Substitutions in a Three-Helix Face Against Ribonuclease VapC

What would you look at first on this surface? Perhaps an arginine near the end of a target helix, with its long, positively charged side chain. Around it lie acidic residues and a few greasy ones, so a binder here meets charge and oil side by side. The target is bacterial ribonuclease VapC, the toxin half of a toxin-antitoxin pair. Every structure and every outcome below comes from computation, and nothing has been measured at the bench.

Target sequence: MTVVDTNVLIDIFSDDPTWARWSTEQVIAAGNAGPVVTTPINYAELSARFDKRSDLTAWLDRLEVKLEETPPDALFRAGKAFAAYRESGGPRTSLLADFLIGAHAEVIGHAILTRDTRRFRTYFPAVRLIAPDTP
Starting binder sequence: QEAIARANLSPDDSLDEVKRKAKKVFRELLREGQFKAVNQIYLAVIQKLPPKDQDKFFRFFMRQLKSFR

That arginine is the target's Arg62. The binder, a minibinder of 69 residues, meets it with helices 3 and 4. In the starting model, the binder's Phe35 packs against Arg62, Asn39 hydrogen-bonds to its backbone, and Leu65 and Phe68 reach it through their own backbones. This starting design is our first template; a candidate replaces it only if it is predicted to bind better.

1. Is the Lys66Arg variant predicted to be a poorer binder of the target than the template? No, it is expected to be an equivalent one, and the template stays. Lys66, on the binder's helix 4, has no lasting contact with the target. Arg66 gains a side-chain hydrogen bond to the backbone of the target's Ile12. One extra polar contact may simply be too little to shift the balance.

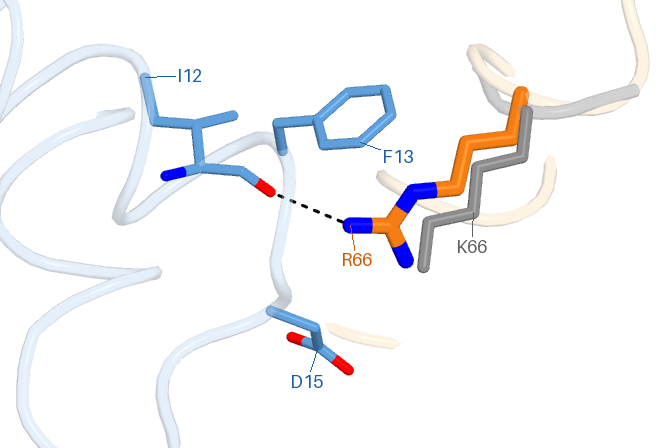
Lys66Arg near the target's Ile12, Phe13 and Asp15, with the old side chain in gray, the new one in orange and the target's residues in blue. Each close-up shows one of several predicted models, with close polar atoms joined by dashes; only those that persist from model to model count as bonds in the text.

2. What does Phe68Tyr do to the predicted strength of the complex? Nothing notable, so the template is kept. Phe68 sits near the end of helix 4, where its backbone hydrogen-bonds to the target's Arg62. In the variant, Tyr68 packs against Arg62 instead. One contact seems to be exchanged for another, and the ring remains aromatic.

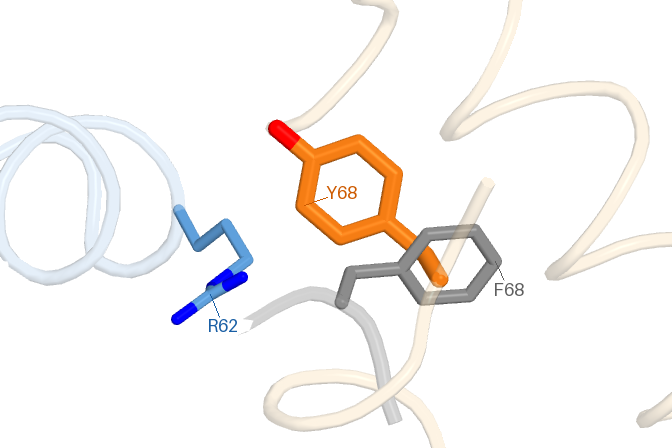
Phe68Tyr beside the target's Arg62.

3. Would the Asn39Val variant be a stronger or a weaker candidate for binding the target? Much weaker, by prediction, and the template stands. Asn39, on helix 3, packs on the target's Ile28 and hydrogen-bonds to both Glu64 and the backbone of Arg62. With Val39 the model finds no pose it can trust, so no new contacts can be read. Valine cannot make those side-chain hydrogen bonds, and it may be too short to repay their loss with packing.

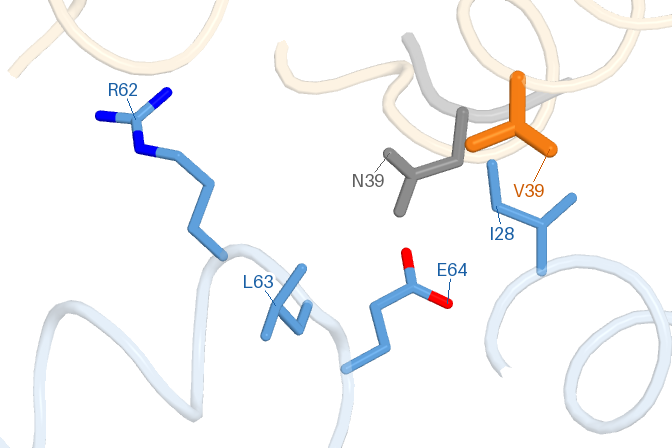
Asn39Val near the target's Ile28, Arg62, Leu63 and Glu64.

4. Is the variant with Asp55Glu, Phe58Pro and Leu65Tyr predicted to be a poorer binder than the template? Yes, a far poorer one, and it is set aside. All three positions lie on helix 4. Asp55 only grazes the target's Arg21, Phe58 packs on Ala20, Arg21 and Thr24, and Leu65 offers a backbone hydrogen bond to Arg62. The variant's placement is too uncertain to show what replaces them. Proline commonly disrupts helices, which makes Phe58Pro a suspect, but the three substitutions are not separated.

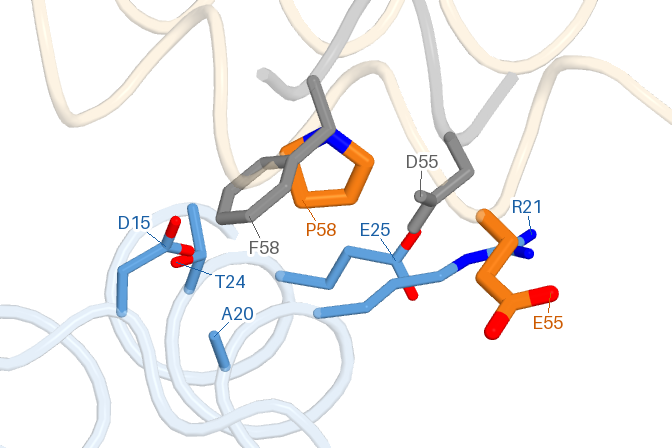
Phe58Pro and Asp55Glu near the target's Asp15, Ala20, Arg21, Thr24 and Glu25.

5. What do Asn39Thr, Gln54Met, Phe58Lys and Arg69Gln, made together, do to the predicted strength of the complex? They weaken it greatly, and the template remains. Asn39 brings its packing on Ile28 and its two hydrogen bonds, Gln54 hydrogen-bonds to and packs on the target's Arg21, and Phe58 covers the same arginine along with Ala20 and Thr24. Arg69, in the tail, scarcely meets Arg62. No reliable arrangement emerges for the variant. Lys58 would put a positive charge near Arg21, a plausible cost, though blame cannot be divided among four changes.

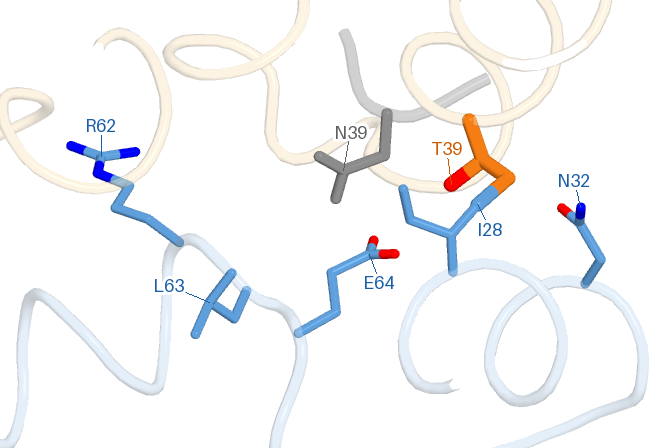
Asn39Thr near the target's Ile28, Asn32, Arg62, Leu63 and Glu64.

6. Would a variant carrying Lys36Asn, Asn39Phe, Gln54Trp and Phe58Met be a stronger or a weaker candidate? Far weaker, the model suggests, so nothing is carried forward. Lys36, on helix 3, forms a salt bridge with the target's Glu64 and hydrogen-bonds to the backbone of Gly31. Asn39, Gln54 and Phe58 supply the contacts already described. The new interface cannot be modelled with confidence. Asparagine has no charge with which to pair with Glu64, which may contribute, but the larger changes alongside it are equally open to suspicion.

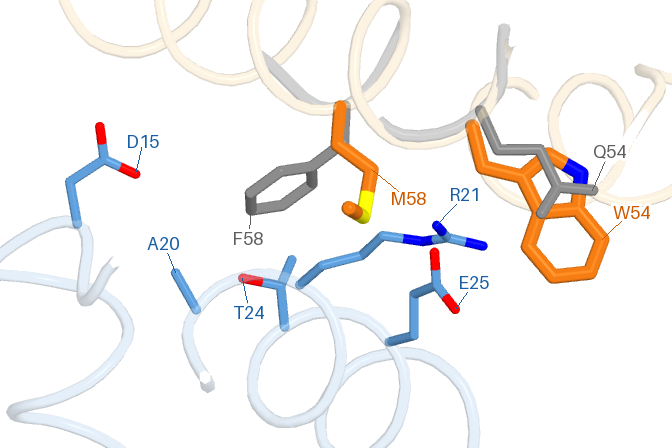
Phe58Met and Gln54Trp, with the variant laid onto the template's pose, near the target's Asp15, Ala20, Arg21, Thr24 and Glu25.

7. Is the variant with Phe35Arg, Ile46Arg and Phe58Asp predicted to bind less well than the template? Yes, much less well, and the template is unchanged. Phe35 packs on the target's Asp61 and Arg62, Ile46 lies at the fringe near Arg21 and Glu25, and Phe58 covers Ala20, Arg21 and Thr24. The model cannot settle where the variant sits. Aspartate is small and charged, so it probably cannot replace the aromatic packing of Phe58, but this candidate does not test that change alone.

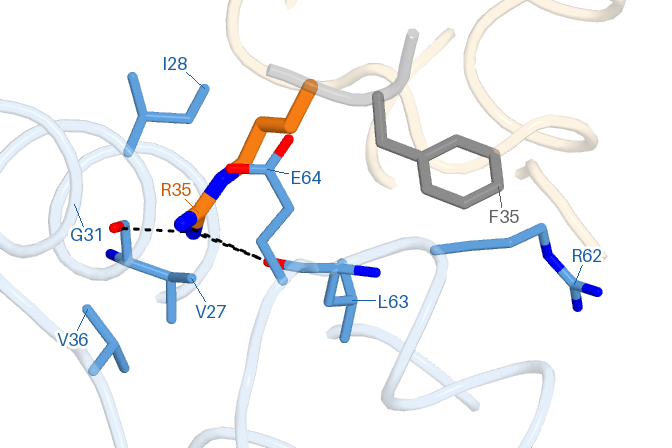
Phe35Arg near the target's Val27, Ile28, Gly31, Val36, Arg62, Leu63 and Glu64.

8. What does Phe35Arg, now alone, do to the predicted strength of the complex? Nothing notable, and the template keeps its phenylalanine. Arg35 gives up the packing on Asp61 and Arg62, hydrogen-bonds to the backbone of Arg62 and packs on Glu64. Elsewhere, Lys36 loses its packing on Glu64, while Asn39 and Leu65 lose their hydrogen bonds to Arg62. Gains and losses may roughly cancel. Phe35Arg by itself therefore does not account for the previous collapse.

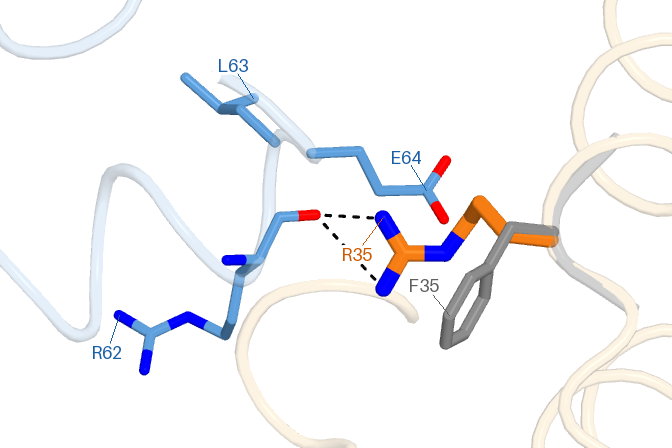
Phe35Arg near the target's Arg62, Leu63 and Glu64, with the old binder laid onto the new pose.

9. Would the variant with Lys36Phe, Tyr42His and Phe58Asn be a stronger or a weaker candidate? Far weaker, according to the prediction, and the template stays. Lys36 pairs with Glu64 and Tyr42, also on helix 3, hydrogen-bonds to and packs on the target's Glu25, while Phe58 packs around Arg21. None of the replacements can be placed dependably. Phenylalanine cannot form a salt bridge with Glu64, which is one likely loss among three entangled ones.

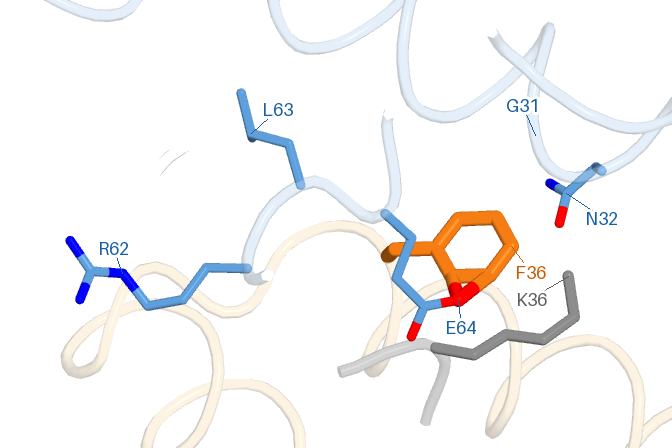
Lys36Phe near the target's Gly31, Asn32, Arg62, Leu63 and Glu64.

10. Is the variant with Tyr42Gln, Leu43Gln and Met62Ser predicted to be a poorer binder than the template? Yes, far poorer, and it is dropped. Tyr42 serves Glu25, Leu43 packs on Glu25 and Ile28, and Met62, on helix 4, just brushes Ile12 and Thr24. The variant yields no dependable complex. All three replacements are more polar than the greasy parts they displace, which may suit Ile28 and Ile12 badly, though no single change can be singled out.

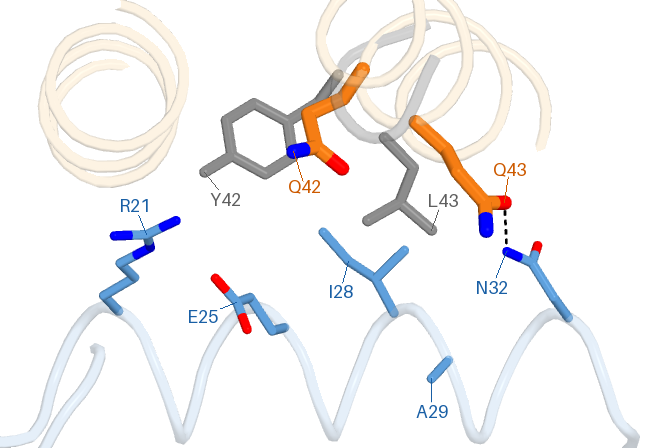
Leu43Gln and Tyr42Gln near the target's Arg21, Glu25, Ile28, Ala29 and Asn32.

11. What do Lys36Glu, Asp55Glu, Arg59Ala and Leu65Tyr together do to the predicted strength of the complex? They weaken it severely, and the template holds. Lys36 is the salt-bridge partner of Glu64, and Arg59, on helix 4, is that of the target's Asp15. Asp55 sits at the edge of Arg21, and Leu65 bonds to Arg62 through its backbone. The variant's binding mode is left unresolved. Glu36 would face Glu64 with the same charge, a probable penalty, but its share cannot be isolated.

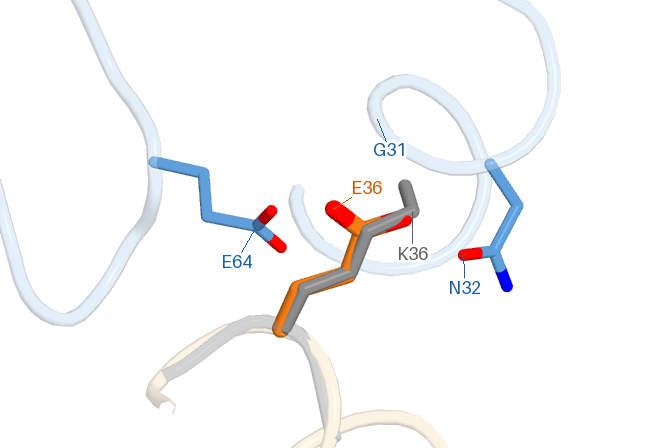
Lys36Glu near the target's Gly31, Asn32 and Glu64, with the variant laid onto the template's pose.

12. Would the Asn39Leu variant be a stronger or a weaker candidate for binding the target? Much stronger, it is predicted, and Leu39 enters the template. The hydrogen bonds to Glu64 and the backbone of Arg62 disappear, while Leu39 packs on Ile28, Leu63 and Glu64. Nearby, Gln40 gains a hydrogen bond to the target's Asn32, Tyr42 packs on Ile28 and Met62 on Ile12, while Phe61 loses its packing on Ile28. Leucine is greasy like valine but longer, which may let it fill this spot where valine does not.

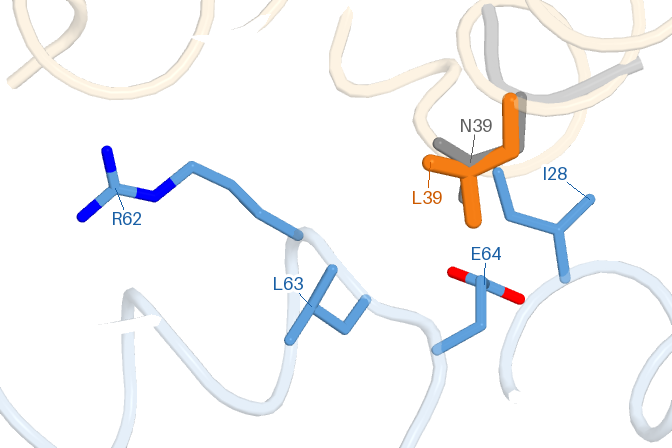
Asn39Leu near the target's Ile28, Arg62, Leu63 and Glu64.

13. Is the variant with Leu43Ala, Asp55Asn and Lys66Arg predicted to be a poorer binder than the new template? No, a better one, and all three substitutions are carried forward. Ala43 only skims Ile28, where Leu43 packed. Asn55 hydrogen-bonds to Arg21 in place of Asp55's salt bridge. Lys66, which now paired with Asp15, becomes Arg66, whose side chain hydrogen-bonds to the backbones of Ile12 and Phe13; both pack on Trp59. Arginine's extra hydrogen-bonding capacity may help, but Lys66Arg alone made no difference in the earlier template, so the credit remains shared.

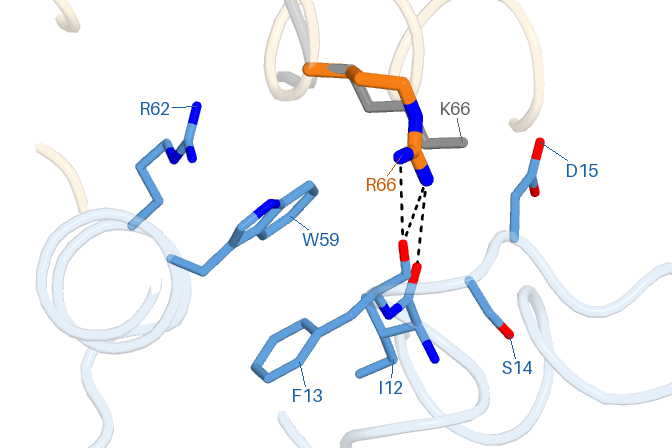
Lys66Arg near the target's Ile12, Phe13, Ser14, Asp15, Trp59 and Arg62.

14. What do Arg6Ile, Val25Ala, Pro51Glu and Ser67Ala do to the predicted strength of the complex? They strengthen it, and all four join the template. Yet residue 6 is on helix 1, residue 25 on helix 2, and residues 51 and 67 on helix 4, and none has a steady contact with the target before or after. The contacts do not explain the gain. An effect on the binder's own fold is possible, but it is not shown.

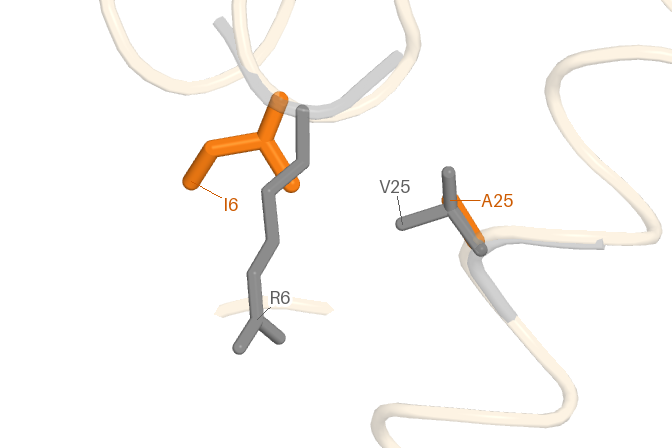
Arg6Ile and Val25Ala, with no target residue close enough to be drawn.

15. Would the variant with Phe35Ala, Leu65Phe and Arg66Met be a stronger or a weaker candidate? Weaker, it seems from the model, so the template is retained. Phe35 packs on Asp61, Arg62 and Glu64, but Ala35 keeps only Arg62. Phe65 preserves the backbone hydrogen bond to Arg62 and packs on that residue, but gives up Leu65's packing on Trp59. Met66 packs on Trp59 and Leu63 without the hydrogen bonds to Ile12 and Phe13. Methionine's poor hydrogen-bonding ability may matter, as may alanine's small size; the three are not tested apart.

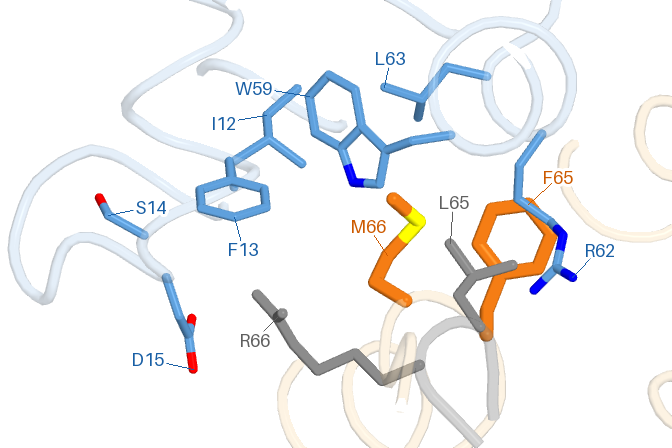
Arg66Met and Leu65Phe near the target's Ile12, Phe13, Ser14, Asp15, Trp59, Arg62 and Leu63.

16. Is the Tyr42Arg variant predicted to be a poorer binder of the target than the template? Yes, a far poorer one, and Tyr42 stays. It hydrogen-bonds to Glu25 and packs on both Glu25 and Ile28. One might expect arginine to pair with Glu25, yet the model offers no credible pose. Perhaps the aromatic ring against Ile28 matters more here than an opposite charge.

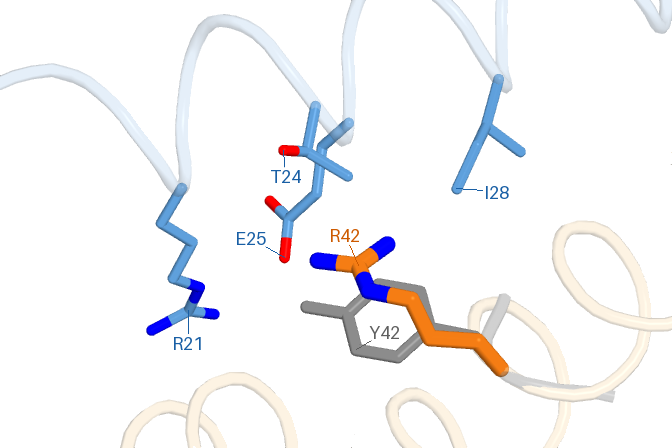
Tyr42Arg near the target's Arg21, Thr24, Glu25 and Ile28, with the variant laid onto the template's pose.

The best design, then, is the template after the fourteenth candidate. It carries Asn39Leu, Leu43Ala, Asp55Asn, Lys66Arg, Arg6Ile, Val25Ala, Pro51Glu and Ser67Ala, and it is predicted to bind far better than the start.

Final binder sequence: QEAIAIANLSPDDSLDEVKRKAKKAFRELLREGQFKAVLQIYAAVIQKLPEKDQNKFFRFFMRQLRAFR

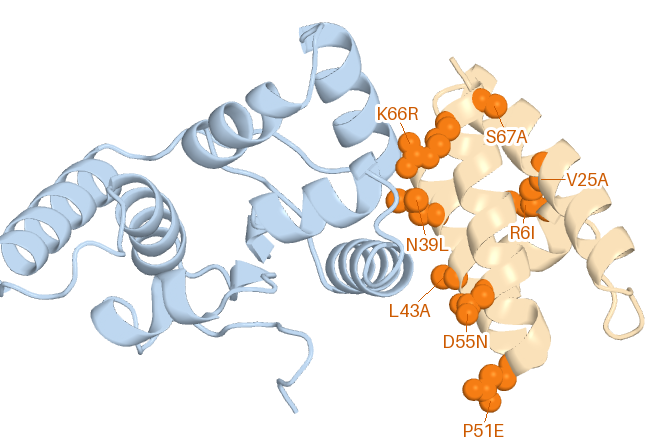
The whole final complex, with the target in pale blue, the binder in pale orange and the side chains that differ from the start as orange spheres.

So what does this target want from a binder? The predictions favor a greasy side chain of the right length at position 39, facing Ile28 and Leu63: leucine does well and valine alone does badly. They favor tyrosine at 42, beside Glu25 and Ile28, since arginine alone fails there. At 36, lysine suits Glu64 and the backbone of Gly31; at 59, arginine suits Asp15. Replacements at both failed only in company, so that advice is less certain. The same doubt covers Phe58, which packs around Arg21: five different replacements went badly, always alongside other changes.

At 66, arginine is at least as good as lysine and reaches the backbones of Ile12 and Phe13. Leu65 and Met62 are worth keeping against Trp59, though neither was tested alone. Position 35 is more forgiving, at least in the original template, where arginine matched phenylalanine, and tyrosine did as well as phenylalanine at 68. Near Arg21, Gln54 and Asn55 both supply hydrogen bonds. What the predictions advise against is acid facing Glu64, proline within helix 4 and lost aromatic bulk at 42 or 58, with firm single-change evidence only for Tyr42. The gain from residues far from the interface is a reminder that contacts do not tell the whole story.